# Shaping a minibinder against CusR

The target is CusR, an OmpR-family copper resistance response regulator.

Target sequence: MKILVVEDEQKLGGFICAGLVQAGHVCDHLTDGAKGLEAAMVNTYDLILLDLMLPSMNGFDFLDNLRRFGQETPVIILSALADTETVIKGLDLGAIDYLRKPFELDELLARVRTAQRRTTGQPASKLTFEDLEMDLLSREVSRDGRKIPLSNREFSLLELLVSNANRVVTKARILEKVWDMNFDPGSNVIEVHLYQLRRKIDKDFDVPLIHTVIGSGYMIKAPSK

Starting binder: MIYSVILEDSDGFELKLQADSIDELLKYAEEFNKEYSKSKDENLRELAKKAIRQKIEIKKAAQ

All structures and binding effects described here come from computation, not measurement.

## The helix face around target Tyr195 and its borders

The first design puts alanine in place of the binder's Glu14, whose backbone hydrogen-bonds to target Arg198, and threonine in place of its Leu44, which rests against target Val192 and Tyr195. It is expected to be a weaker binder than the starting sequence, which remains the baseline. Ala14 keeps the backbone bond, while Thr44 trades its hydrophobic contacts for a hydrogen bond to target Gln196. That trade may be costly, though either mutation could be responsible.

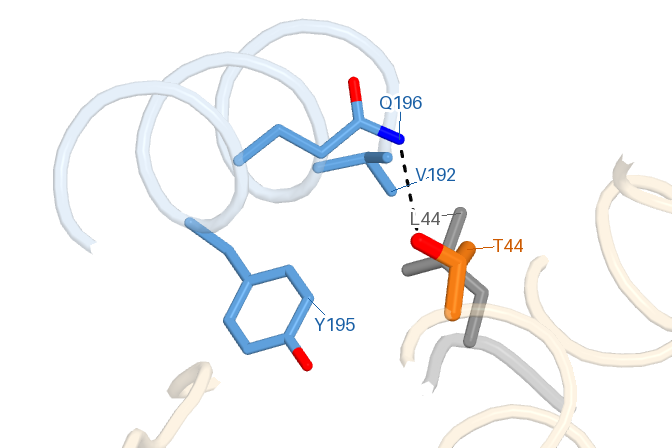
Threonine (orange) in place of Leu44 (gray), with target Val192, Tyr195 and Gln196 in blue. Dashes in these pictures mark polar contacts in a single prediction; the discussion ignores those that don't recur across predictions.

Next comes histidine in place of Glu31, which only grazes the target loop from Gly186 to Asn188. This design comes out behind in the prediction. Histidine is just as loosely engaged, and although binder Asp11 lies less snugly against target Arg199, the contacts offer no clear explanation.

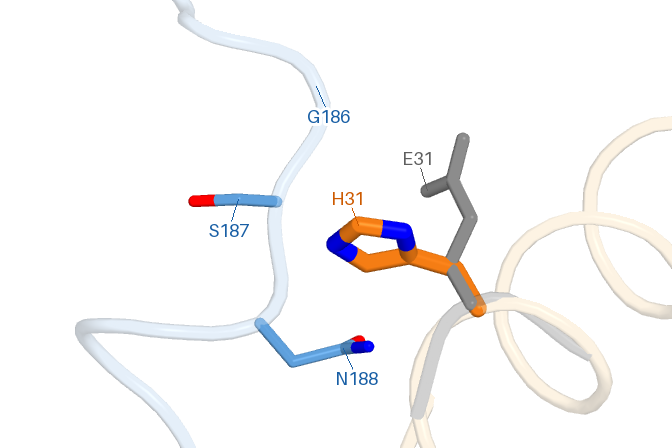
Histidine in place of Glu31, beside target Gly186, Ser187 and Asn188.

Tryptophan in place of Phe13 enlarges a ring nestled among target Tyr195, Arg198, Arg199, Asp202 and Lys203. Weaker binding is predicted. Tryptophan has the same neighbors, so its extra bulk may simply fit this site less comfortably.

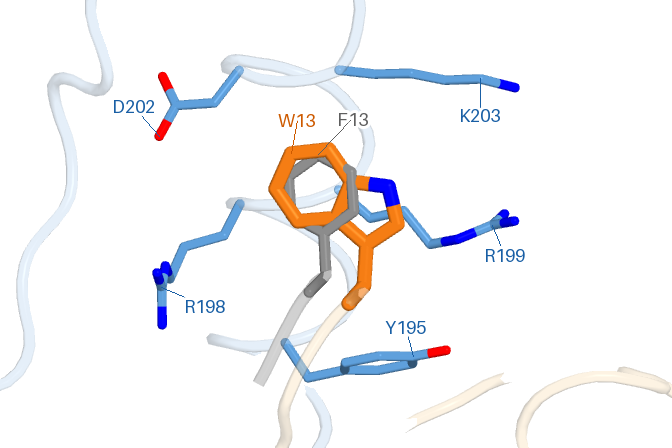
Tryptophan in place of Phe13, among target Tyr195, Arg198, Arg199, Asp202 and Lys203.

Leucine now goes in place of both Glu14, backbone-bonded to target Arg198, and Glu31, at the fringe of the target loop. The prediction puts the pair behind the baseline. The backbone bond survives and Leu31 meets target Ser187, so lost contacts are not the explanation. Exchanging charges for greasy side chains may be unfavorable here.

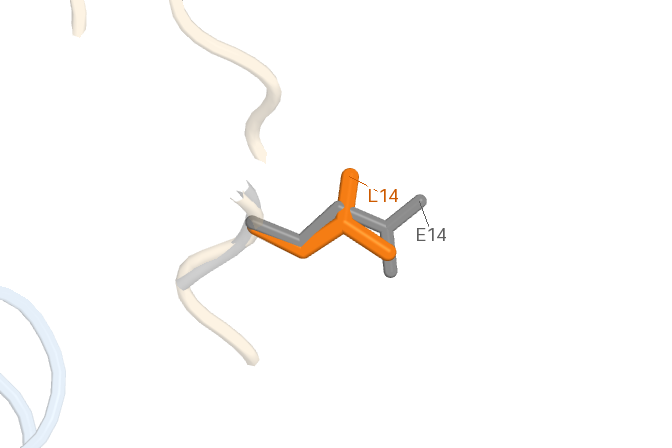
Leucine in place of the binder's Glu14.

Proline in place of Glu14 alters the very backbone that bonds to target Arg198. This design is expected to be a far weaker binder, and no reliable bound arrangement emerges. Proline lacks an amide hydrogen and restricts backbone angles, so it plausibly disrupts this part of the binder's second strand.

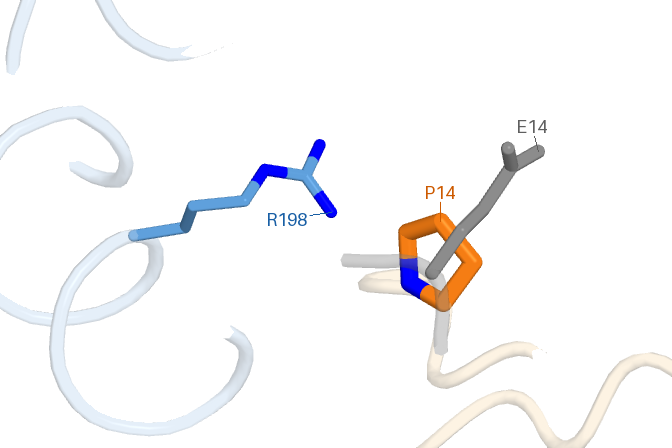
Proline in place of Glu14, near target Arg198.

Alanine in place of Tyr28 removes a ring from a residue that makes a backbone hydrogen bond with target Asn188. Predicted binding is essentially unchanged, and the baseline stands. The bond persists, although binder Ile2 and Gln18 lose their contacts around target Ile214 and Gly215. The ring itself seems dispensable.

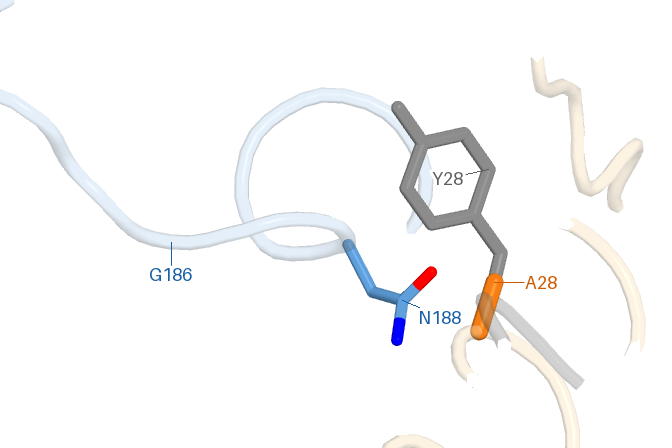
Alanine in place of Tyr28, beside target Gly186 and Asn188.

Another design combines glycine in place of Asp11, which lies against target Arg199 in a salt bridge, with methionine in place of Leu44, the neighbor of target Val192 and Tyr195. It comes out behind in the prediction. Gly11 makes no lasting contact, and Met44 keeps only target Tyr195. The lost charge pair, the reduced hydrophobic cover or both could account for this.

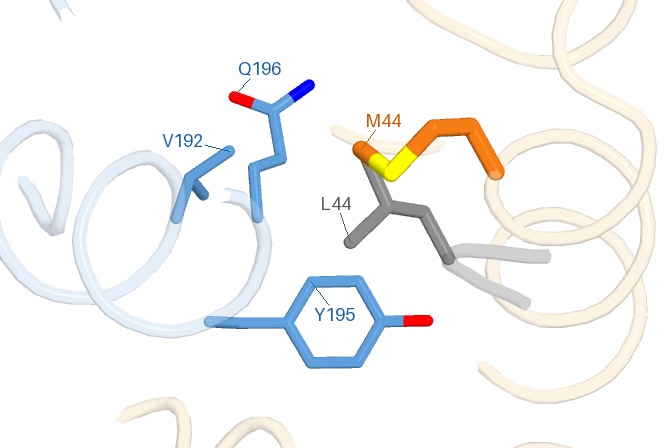
Methionine in place of Leu44, with target Val192, Tyr195 and Gln196.

## Around target Lys171, Glu191 and Ile214

Proline in place of Lys16 arrives together with glutamate in place of Gln18. The lysine lies against target Thr212 and Ile214, while the glutamine touches target Ile214 and hydrogen-bonds to the backbone of target Gly215. The design comes out ahead in the prediction and becomes the baseline. Those contacts all survive, and Glu18 adds a salt bridge to target Lys171. The charge pair may help, and proline may steady the strand at a position with no backbone bond to the target, but their contributions cannot be separated.

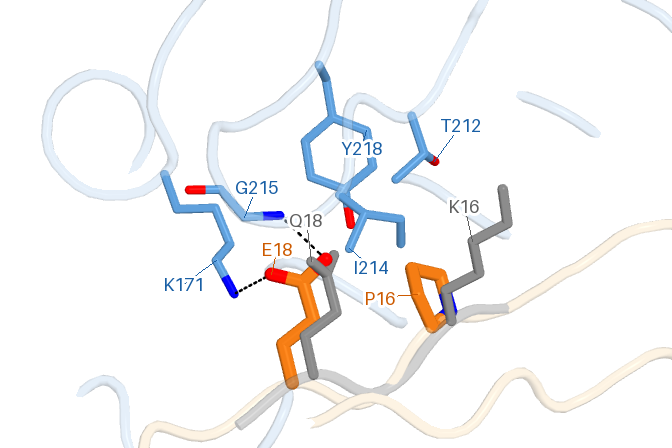
Proline in place of Lys16 and glutamate in place of Gln18, with target Lys171, Thr212, Ile214, Gly215 and Tyr218.

Lysine in place of Tyr28 revisits the residue with the backbone bond to target Asn188. A stronger binder is expected, and the mutation is carried forward. Lys28 retains that bond and forms a salt bridge with target Glu191, while binder Lys59 reaches target Ile214. Since alanine here made little difference, the gain probably comes from adding lysine rather than removing the ring, despite the like charge of target Lys171 nearby.

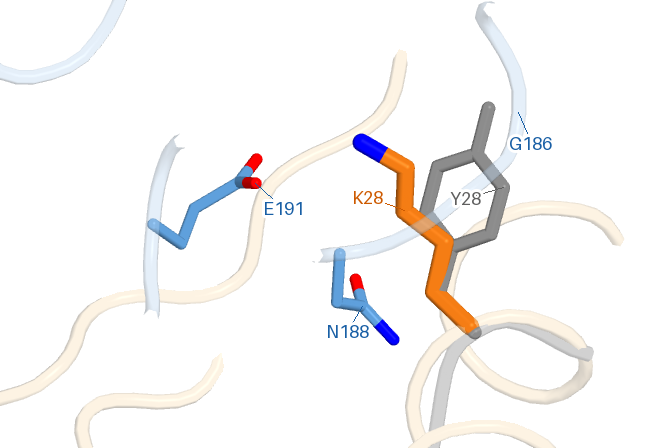
Lysine in place of Tyr28, with target Gly186, Asn188 and Glu191.

## Along the target helix from Glu191 to Arg199

Glutamine in place of Asp9 neutralizes a residue that touches and hydrogen-bonds to target Tyr195 and forms a salt bridge with target Arg199. The prediction favors the baseline. Gln9 hydrogen-bonds to both partners, but the salt bridge is gone and binder Phe13 slips off target Tyr195. A short, charged side chain appears to suit this spot better than a longer, neutral one.

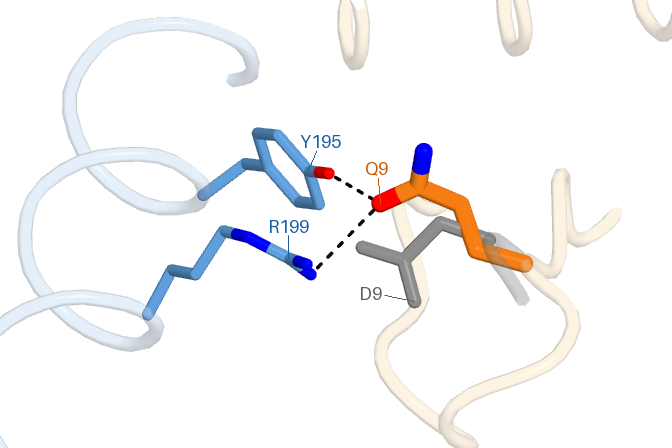
Glutamine in place of Asp9, beside target Tyr195 and Arg199.

The next design has tryptophan in place of Asp11, also paired with target Arg199, and leucine in place of Phe32, which covers target Asn188 and Val192. It comes out far behind in the prediction. Trp11 finds no stable partner and Leu32 only brushes the surface the ring covered. The salt bridges from binder Asp9 and Lys28 vanish too, suggesting a disturbance that spreads across the interface.

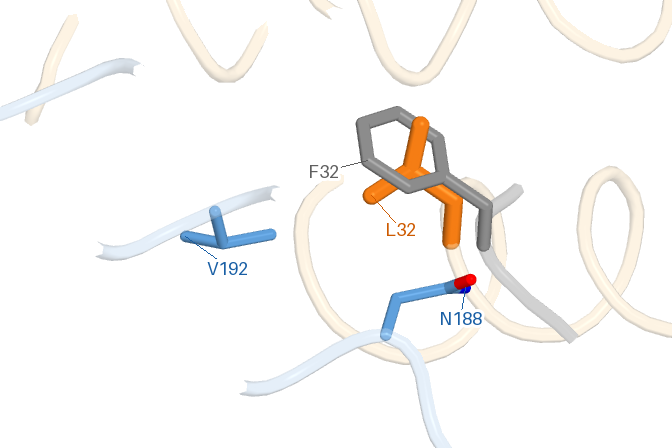
Leucine in place of Phe32, near target Asn188 and Val192.

Leucine in place of Lys28, the partner of target Asn188 and Glu191, is paired with tyrosine in place of Leu47, which leans on target Tyr195. Much weaker binding is expected. The modelled complex is too uncertain to read new contacts from. Leucine cannot form the salt bridge and tyrosine may crowd target Tyr195, but neither cause is isolated.

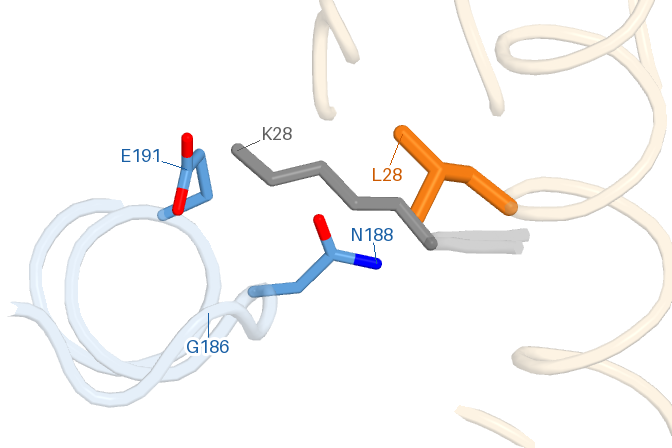
Leucine in place of Lys28, with target Gly186, Asn188 and Glu191.

Arginine in place of Asp11 reverses the charge facing target Arg199, while phenylalanine in place of Leu44 enlarges the side chain against target Val192 and Tyr195. The prediction places this design far behind, with no dependable docking position. Charge repulsion and crowding are both plausible causes.

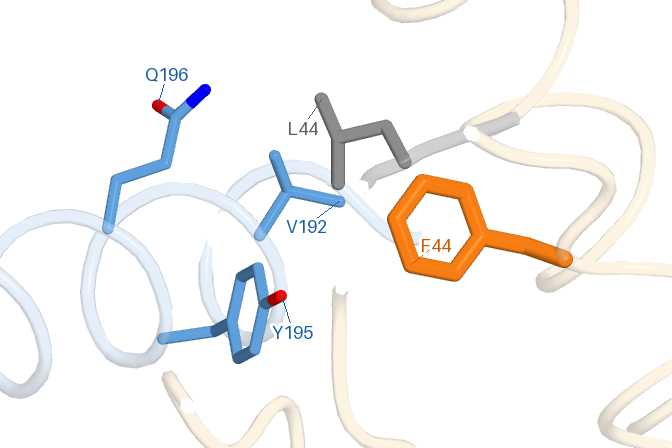
Phenylalanine in place of Leu44, overlaid on the baseline's pose, with target Val192, Tyr195 and Gln196.

Arginine in place of Asp11, opposite target Arg199, appears again, now with phenylalanine in place of Leu15, which sits against target Glu191, Val192 and Tyr195. This too is expected to be a far weaker binder, and its placement is unresolved. The shared arginine is a natural suspect, but it is never tested alone, and the added ring may also be too large.

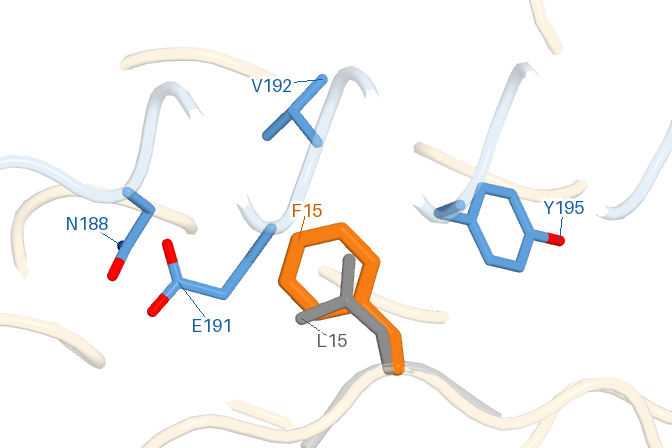
Phenylalanine in place of Leu15, among target Asn188, Glu191, Val192 and Tyr195.

## The binder's strands and the target's Ile214 loop

Arginine goes in place of Glu14, which in this baseline only skims target Tyr195 and Arg198, and leucine in place of Glu18, which engages target Lys171, Ile214 and Gly215. Predicted binding falls sharply. Arg14 makes a backbone bond to target Arg198, but Leu18 keeps only the contact with target Ile214, and binder Lys28 loses its salt bridge. The missing polar interactions probably matter, as may a positive charge near target Arg198.

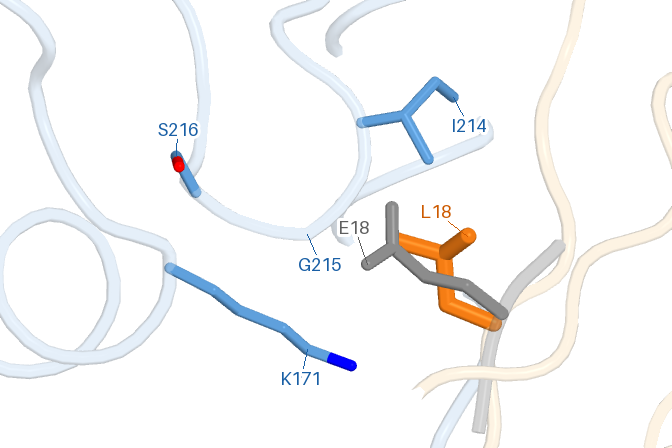
Leucine in place of Glu18, with target Lys171, Ile214, Gly215 and Ser216.

Alanine in place of Ser4, which just reaches target Ile214, accompanies leucine in place of Ala29, which has no persistent target contact. The design comes out ahead in the prediction, and both mutations are kept. Ala4 settles against target Ile214 as binder Lys59 leaves it, and binder Leu17 now meets target Asn188 and Glu191. Alanine may suit the nonpolar isoleucine better than serine does, while Leu29, still off the interface, could act through the binder's fold. Either could supply the gain.

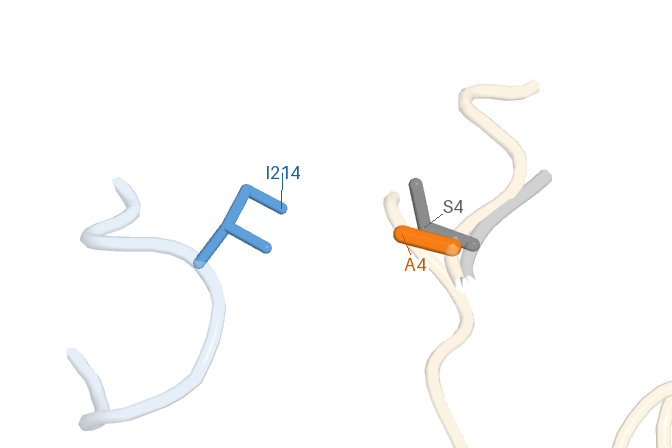
Alanine in place of Ser4, beside target Ile214.

## The interface as a whole

That last design is the best overall and is expected to be a far stronger binder than the start, with a confidently modelled interface. It carries Ala4, Pro16, Glu18, Lys28 and Leu29.

Final binder: MIYAVILEDSDGFELPLEADSIDELLKKLEEFNKEYSKSKDENLRELAKKAIRQKIEIKKAAQ

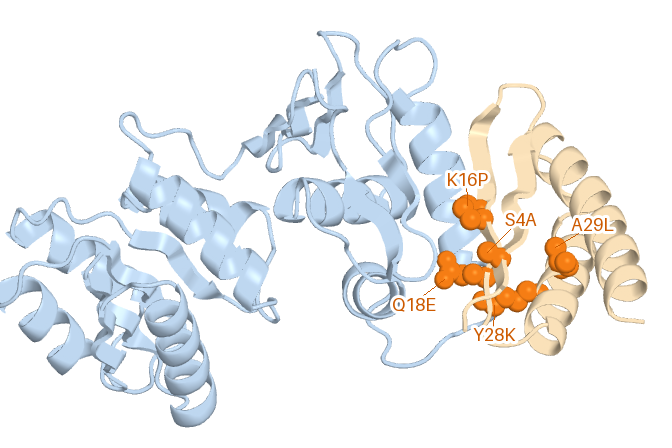
The final complex, with the target pale blue, the binder pale orange and the side chains that differ from the start as orange spheres.

The predictions favor a hydrophobic center in which binder Phe13, Leu15, Phe32, Tyr36, Leu44 and Leu47 cover the target helix around Val192 and Tyr195. Around it they favor complementary charges: binder Asp9 and Asp11 facing target Arg199, and binder Lys28 facing target Glu191. At target Ile214, compact nonpolar residues such as binder Ala4 and Pro16 fit well. Beside them, binder Glu18 bonds to the backbone of target Gly215 and touches target Lys171, though without a salt bridge in the final model.

The predictions disfavor proline at binder position 14, whose backbone bonds to target Arg198, along with tryptophan at 13, glutamine at 9 and histidine at 31. Less certainly, because the evidence comes from paired mutations, they argue against removing the charges at binder positions 11, 18 and 28, or reshaping the hydrophobic side chains at 15, 32, 44 and 47.